Nanobody recognition of a Leptospira PIN family toxin

The target is a PIN family toxin component of a toxin-antitoxin system from Leptospira.

Target sequence: MLKALLDTNIYISAILFKGKPRLVFQDLIDEVFTGYISKEILDEIESTLSKPKFKLDNNFIQIVLSEIRDITTFVKNKPIQDYLELRDRDDYHILESAFAAEVDYLITGDKDLLTLQKIKNFSIVTPDEYLSLKKRREI

Starting nanobody, numbered sequentially along the chain: QLQLVESGGGLVQAGGSLRLSCTASGSVNAMGWFRQGPGKEREFVAVISWRDGIAYYVDSVKGRFTISRDNAKNTLYLQMNSLKSEDTAVYYCAAFAFSRDPFFYWGKGTRVTVSS

Folding the sequences together gives this model.
């Protein structure tokens, strides 16, 4: 079973908008891959969805988070000292989660993360790249 | 596309009751009610989880409003008792559904007017 971690913004985009992130999220729902999530990613989803511009009530958001937990596998983040040179600290927890979960892919739209392309055990791809690999049956 | 069809709004005297209904055209994970009073921002009223039936309410309606669901009819209800003038608003049905695109849906709203 393919193992993947989705960046926070993939969840947000899938929940609020149409597009390629929605297609990746549908594969998560359908168990096409095992999706891993950390506390830090869940907290960021909650924080982002709570912004006034989205006009979502906190009780509604908690139900959304509960449903996301039901379709994902929790991973506990651990500091990764071997990757000190990889990127700035804003995205470090995403890399920590992907490494701790021992995923095959980190799926993200973040250009800073995508510049790394591959880190030892996993590849970093966009939703488009994931869907292209799936279509060609390379994964 | 998920469709939400609301009904049950109208004019009612203070102290009276109304029941709002909202039928969803397909599967949902949660449904709820929001309202927007004259000159106010839209506010949360109540939400219910479709799977387990657990409900949450804004404090101002606790004890007066009851949210419920009928899974067989795929219909959300809001029983509104002891209505007050401050309950006057457009009431919007809302739904969350992972199986849909997009995940969040809003009805067109139904007007509730509470006269003194």
């Amino acid at each position: 079973m393919l193992k993947a971690l989705l960046d926070t913004n993939i969840y947000i985009s899938a929940i609020l908008f149409k597009g390629k992130p929605r297609l990746v999220f549908q594969d998560l729902i359908d168990e096409v891959f095992t999706g891993y999530i950390s506390k830090e990613i869940l907290d960021e989803i909650e924080s982002t969805l709570s912004k006034p511009k989205f006009k979502l009530d906190n009780n509604f958001i908690q139900i959304v988070l509960s449903e996301i937990r039901d379709i994902t596998t929790f991973v506990k983040n651990k500091p990764i000292q071997d990757y000190l040179e990889l990127r700035d600290r804003d995205d470090y927890h995403i890399l920590e989660s992907a490494f701790a979960a021992e995923v095959d892919y980190l799926i993200t739209g973040d250009k800073d993360l995508l510049t790394l392309q591959k880190i030892k055990n996993f590849s970093i791809v966009t939703p488009d790249e994931y869907l292209s690999l799936k279509k060609r049956r390379e994964i | 596309q998920l469709q939400l069809v609301e009904s049950g709004g109208g004019l009612v005297q203070a102290g009276g009751s109304l029941r709002l209904s909202c039928t969803a055209s397909g599967s949902v994970n949660a449904m709820g009610w929001f309202r927007q009073g004259p000159g106010k921002e839209r506010e949360f009223v109540a939400v219910i989880s479709w799977r387990d039936g657990i409900a949450y309410y804004v404090d101002s309606v606790k004890g007066r409003f009851t949210i419920s669901r009928d899974n067989a009819k795929n219909t959300l209800y809001l029983q509104m008792n002891s209505l007050k003038s401050e309950d006057t608003a457009v009431y919007y049905c809302a739904a969350f559904a992972f199986s849909r695109d997009p995940f969040f849906y809003w009805g067109k709203g139904t007007r509730v007017t509470v006269s003194s």

All structures and outcomes here are computed rather than measured, so every effect on binding is a prediction.

The first variant introduces Y56T/F98R/P102W into the starting nanobody, which has no reliable placement on the target and thus no assignable contacts. It scores below the start, which remains the baseline. The variant cannot be placed reliably either, so no contact explains the difference.

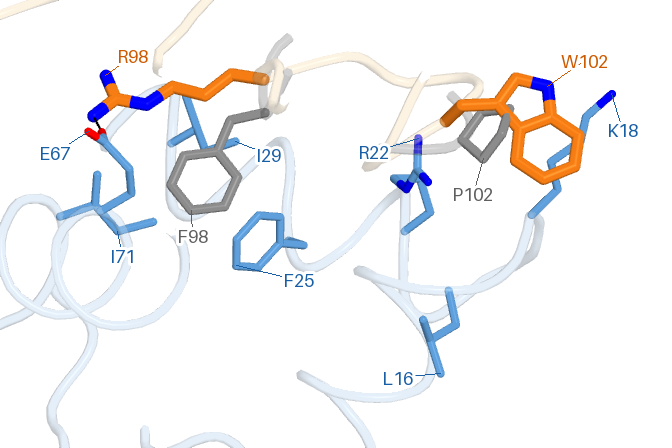
F98R and P102W with target R22, F25 and E67, showing old side chains in gray, new ones in orange and target residues in blue. Here and below, any dashes link polar atoms that lie close in one sampled model; a bond that most other predictions lack is treated as absent in the text.

F98E/R100E/F104V replaces two aromatic rings and an arginine, again without known partners. It underperforms in silico. Its binding mode is also unresolved, and the added negative charge cannot be separated from the loss of hydrophobic surface.

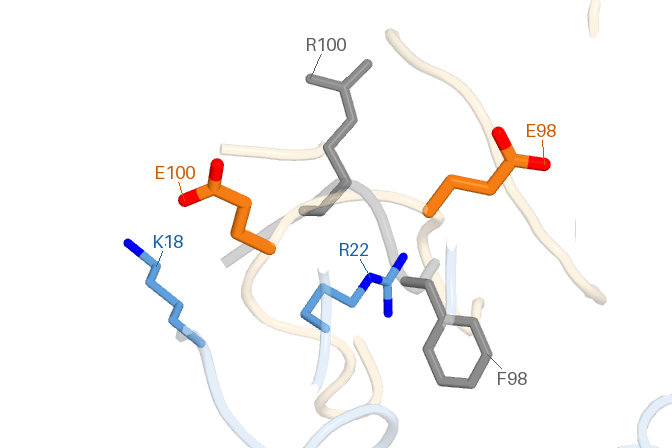
F98E and R100E with target K18 and R22, the old binder superimposed on the new pose.

N29Y/R51N/D101E adds a ring, removes a positive charge and lengthens an acidic side chain in the same unplaced baseline. The combination is expected to hurt binding. No dependable complex emerges to suggest why.

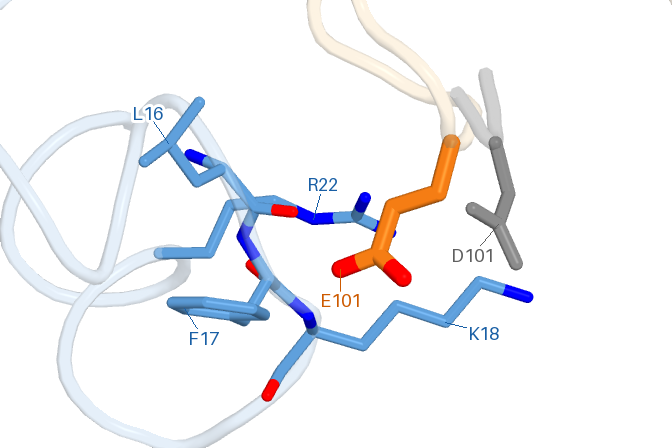
D101E with target F17, K18 and R22, the old binder superimposed on the new pose.

F98L/P102K/F103L exchanges two phenylalanines and a proline in the binder's CDR3 loop, none with defined contacts. This variant comes out far ahead in the prediction and becomes the baseline. The nanobody now has a credible pose: its L98 rests on target F25 and E67 and makes a backbone hydrogen bond to target R22, while its L103 meets target I15. Binder K102 has no stable partner. Removing the proline may let the loop settle, but no mutation is isolated.

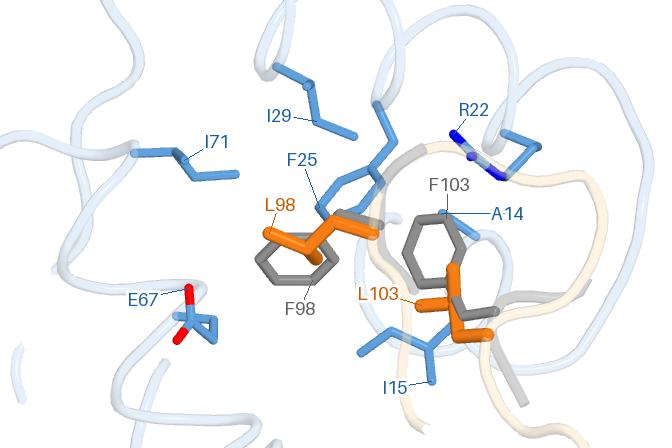
F98L and F103L with target I15, R22, F25 and E67.

R51K/R100P/L103F alters residues that provide, respectively, a salt bridge to target E67, a backbone hydrogen bond to target R22 and packing against target I15. The variant scores about level with the baseline and is not kept. Binder K51 pairs with target D70, P100 retains the hydrogen bond and adds target Q26, and F103 covers target I15, R22 and F25. Losses elsewhere, including binder F34 against target F60, may cancel the gains.

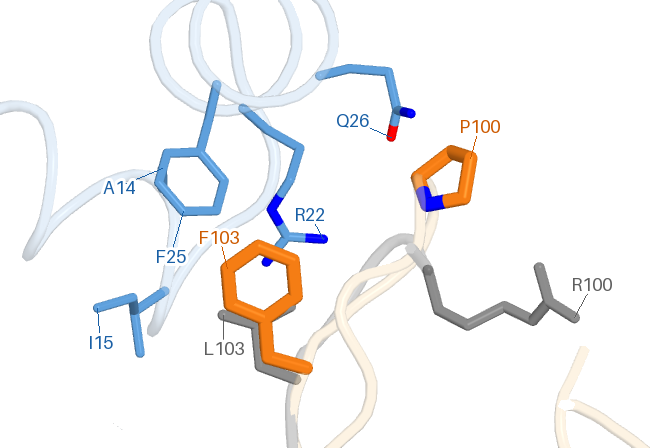
L103F and R100P with target I15, R22, F25 and Q26.

In N29R/S99P/F104L, the original asparagine hydrogen-bonds to target E67, the serine grazes target R22 and Q26, and the phenylalanine lies against target L56, F60 and V64. These mutations are predicted to impair binding severely. The pose is no longer trustworthy. A lost hydrogen bond, a constrained loop or reduced hydrophobic cover could each contribute.

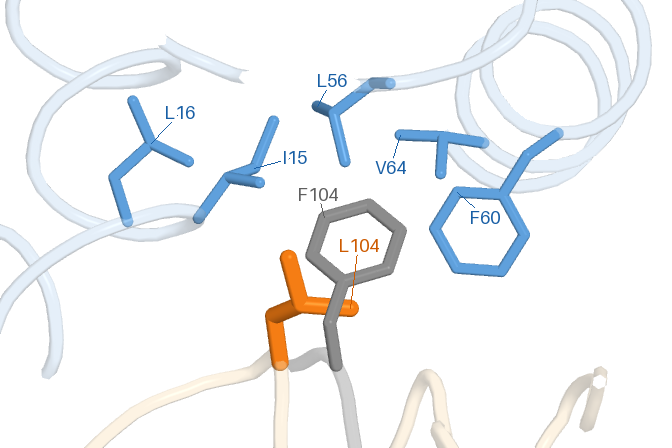
F104L with target I15, L56, F60 and V64.

N29Y/I48F/R100V changes the same partner of target E67, an isoleucine that skims target I63, and the arginine with a backbone hydrogen bond to target R22. The variant scores far below the baseline and has no reliable placement. Its shared loss of binder N29 with the previous variant suggests that a small polar side chain suits this spot, though other mutations accompany both.

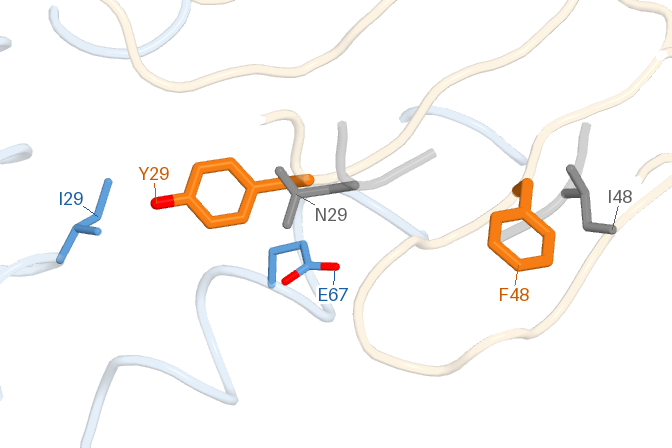
N29Y and I48F with target I29 and E67.

A55T/K102P/L103F changes two residues without persistent contacts and the leucine against target I15. It comes out behind in the prediction. Binder F103 spreads over target A14, I15, R22 and F25, but its neighbor F104 leaves target F60. The restored proline may restrict the loop enough to outweigh the broader packing.

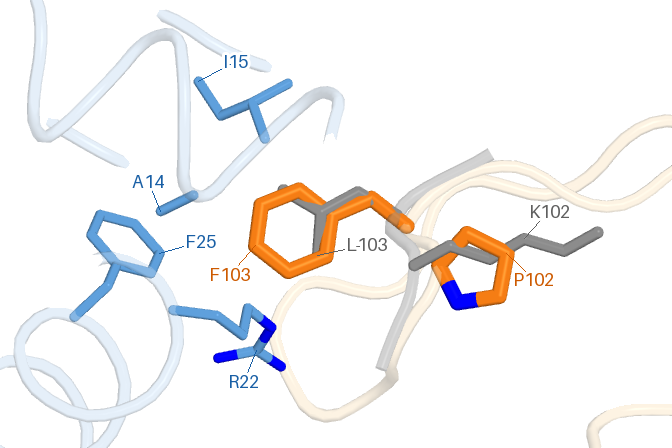
L103F and K102P with target A14, I15, R22 and F25.

V47L/Y56F/A94W centers on one patch: the valine touches target N59, F60 and I63, the tyrosine meets target N59, and the alanine just reaches target F60. The variant underperforms badly in silico, and its position on the target becomes uncertain. Crowding is a plausible cause, since leucine and especially tryptophan need more room than the residues they replace.

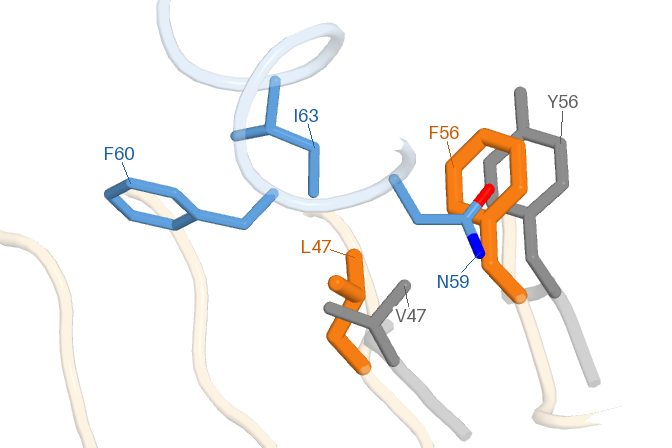
V47L and Y56F with target N59, F60 and I63.

L98W/K102A/L103F replaces the leucine against target F25 and E67, the unpartnered lysine, and the leucine against target I15. It is predicted to improve binding and is carried forward. Binder W98 lacks the earlier backbone hydrogen bond to target R22 but contacts target F25, I29, E67, I68 and I71. Binder F103 covers target I15, R22 and F25, while A102 only brushes that arginine. The larger rings probably fill this mostly hydrophobic surface more completely.

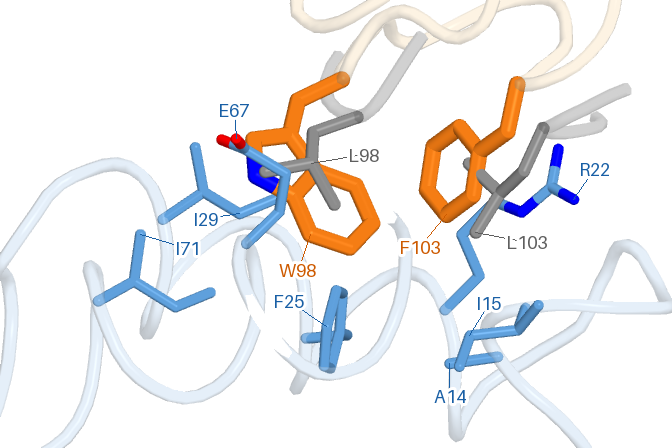
L98W and L103F with target I15, F25, I29 and I71.

A55T/Y56K/W98F acts on an alanine with no lasting contact, the tyrosine against target N59 and I63, and the newly placed tryptophan on the patch around target F25. The variant outperforms the baseline in silico and replaces it. Binder K56 and F98 keep their predecessors' partners, and T55 still has none, so these contacts do not explain the gain. Phenylalanine does appear large enough to span the patch.

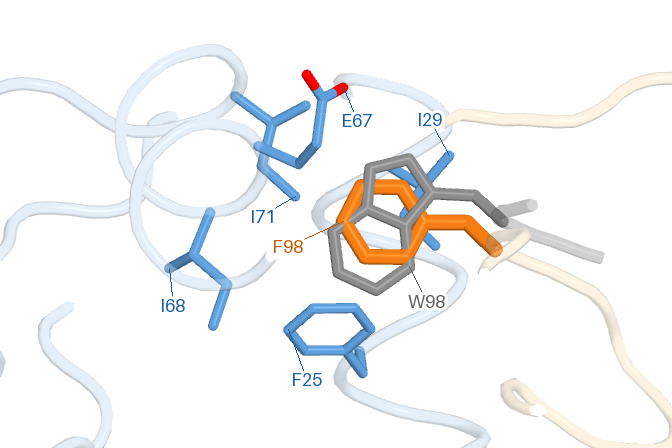
W98F with target F25, I29, E67, I68 and I71.

I54R/S99L/A102G changes marginal contacts: the isoleucine with target I63, the serine with target R22 and Q26, and the alanine with target R22. The set is expected to hurt binding. Binder R54 and S49 gain hydrogen bonds to target S66 and E67, respectively, but binder D101 loses its salt bridge to target K18. A flexible glycine next to the aspartate may loosen that pairing.

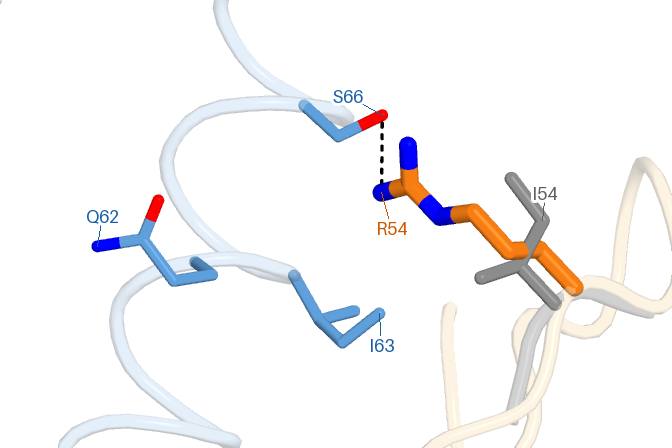
I54R with target Q62, I63 and S66.

In S49N/F96A/R100N, the outgoing serine touches target I63, the phenylalanine sits on target F60, V64 and E67, and the arginine leans on target Q26. The variant comes out far behind in the prediction, without a credible pose. Cutting the ring back to a methyl group probably leaves a gap in the interface, although the other mutations may contribute.

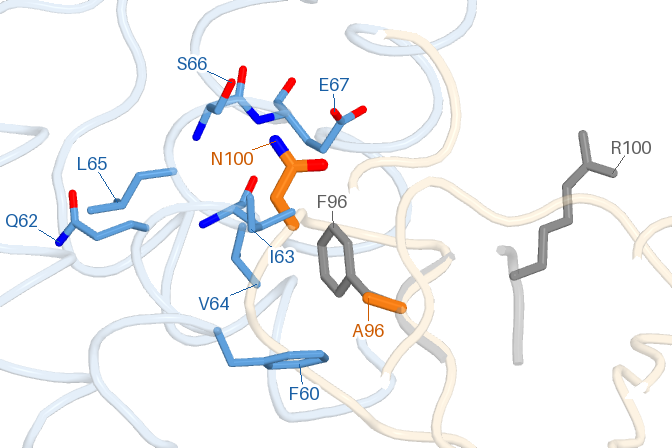
F96A and R100N with target F60, V64 and E67, the variant superimposed on the earlier design's pose.

F98M/S99T/F103K replaces the ring on target F25, I29, E67, I68 and I71, the lightly engaged serine, and the ring on target A14, I15, R22 and F25. It scores below the baseline. Binder M98 misses target I68, and binder K103 brings a positive charge close to target R22, where repulsion is likely. The salt bridge from binder D101 to target K18 also disappears.

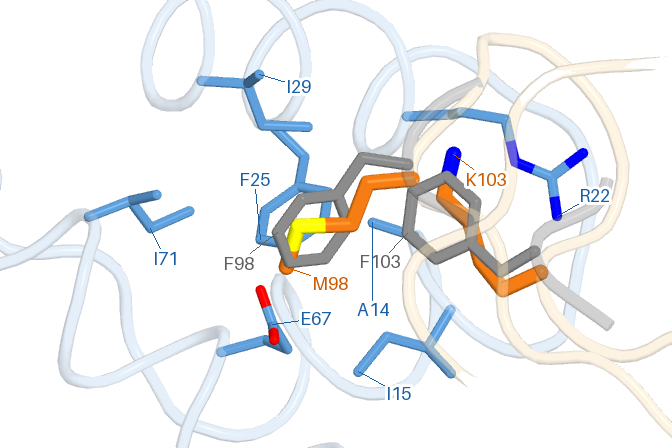
F98M and F103K with target I15, R22, F25 and I29.

R51Y/F96S/D101Q involves three well-connected residues. Binder R51 hydrogen-bonds to target S66 and forms salt bridges with target E67 and D70, F96 covers target F60, V64 and E67, and D101 pairs with target K18. The mutations are predicted to impair binding sharply, and no dependable pose remains. Removing complementary charges together with a hydrophobic anchor is the likely reason.

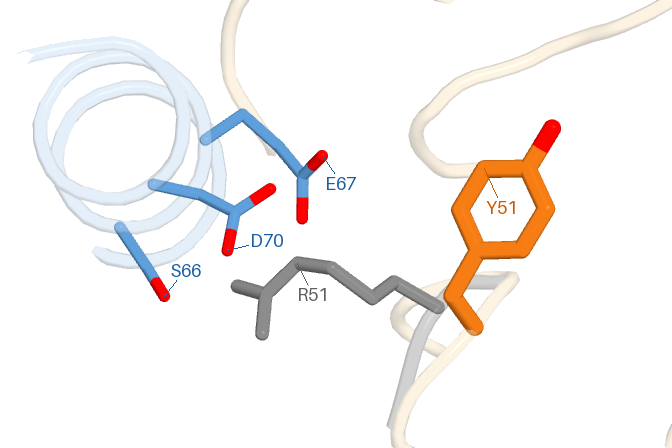
R51Y with target S66, E67 and D70, the variant superimposed on the earlier design's pose.

R51H/F98W/F104M changes that same arginine, the ring on the target F25 patch, and the ring spanning target I15, L56, F60 and V64. In silico, it underperforms by a wide margin. Binder H51 holds no stable contact, M104 retains only target F60, and D101 loses its salt bridge. Because binder W98 keeps all the partners at its position, the other two mutations are the stronger suspects.

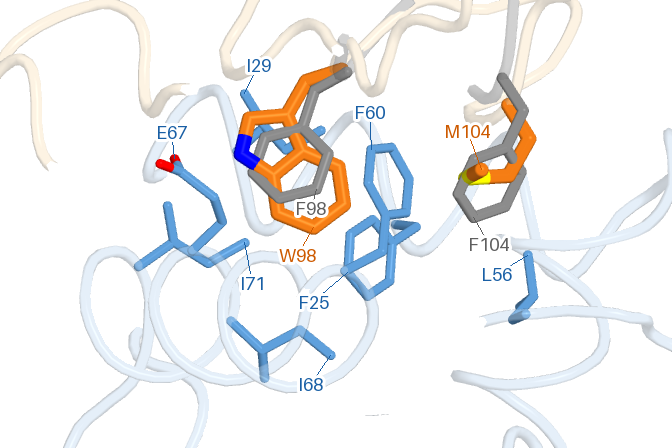
F98W and F104M with target F25, I29, L56 and F60.

K56Y/F98L/R100P exchanges the lysine against target N59 and I63, the ring reaching from target F25 to I71, and the arginine against target Q26. The variant scores far below the baseline. Binder Y56 keeps the same partners and P100 makes a backbone hydrogen bond to target R22, but L98 reaches only target F25 and I29. Thinner packing may be responsible, along with the lost hydrogen bond between binder R51 and target S66.

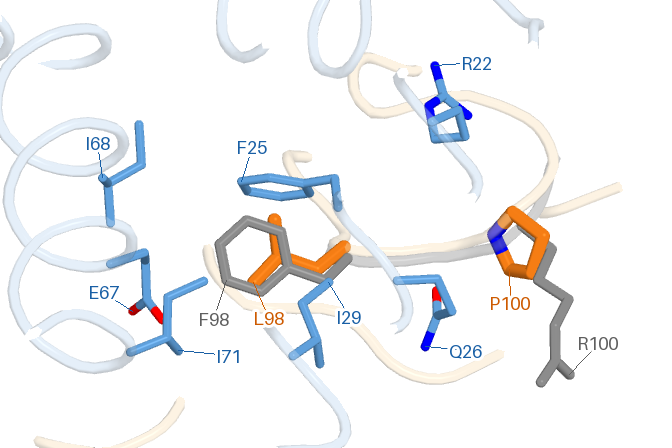
F98L and R100P with target R22, F25, Q26, I29 and I71.

R51K/R100E/F103Y alters the arginine engaging target S66, E67 and D70, the arginine against target Q26, and the ring over target A14, I15, R22 and F25. It comes out behind in the prediction. Binder E100 makes a backbone hydrogen bond to target R22, but K51 has no lasting partner, Y103 loses target A14, and F98 loses target I71. Lysine seems unable to reproduce the network formed by arginine's broad guanidinium group.

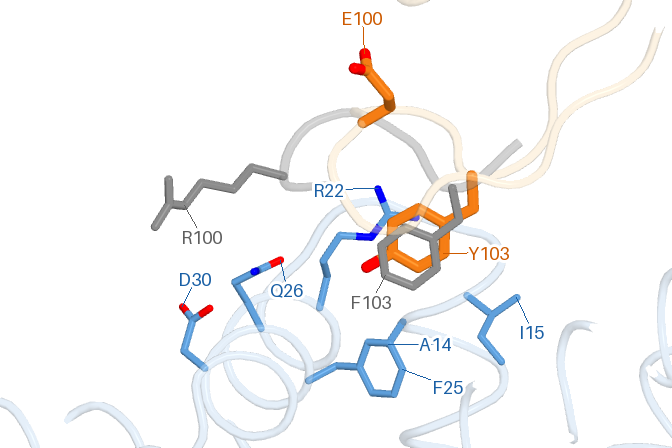
F103Y and R100E with target A14, I15, R22, F25 and Q26.

The best design overall is the baseline established by A55T/Y56K/W98F. It scores far above the start, and its interface is predicted with moderate confidence.

Final sequence: QLQLVESGGGLVQAGGSLRLSCTASGSVNAMGWFRQGPGKEREFVAVISWRDGITKYVDSVKGRFTISRDNAKNTLYLQMNSLKSEDTAVYYCAAFAFSRDAFFYWGKGTRVTVSS

Binder positions 98 and 103 have returned to phenylalanine, leaving A55T/Y56K/P102A as the net change. Most contact residues are therefore present from the outset, and the gain may partly reflect how the loop presents them once the proline is gone.

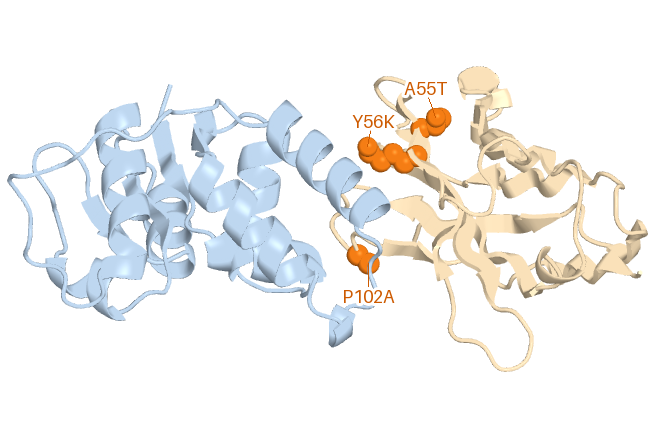
The final complex, with the target in pale blue, the binder in pale orange and side chains that differ from the start as orange spheres.

Against this target, the predictions favor an aromatic CDR3 laid across a largely hydrophobic, helical surface. Binder F96 and F104 cover the region around target F60 and V64, F98 spans target F25, I29, I68 and I71, and F103 covers target A14 and I15. Tryptophan makes the same contacts at binder position 98, whereas leucine and methionine cover less. Binder F34, F44, V47, S49 and K56 extend the packing along target D57, N59, F60 and I63.

Around this core, the predictions favor matched polar groups: binder R51 for target S66, E67 and D70, binder N29 for target E67, and binder D101 for target K18. They disfavor removing the rings at binder positions 96 and 104, adding bulk at 47 and 94, placing proline or glycine at 102, and putting a positive charge at 103 beside target R22. Since every variant combines mutations, each of these preferences remains an inference.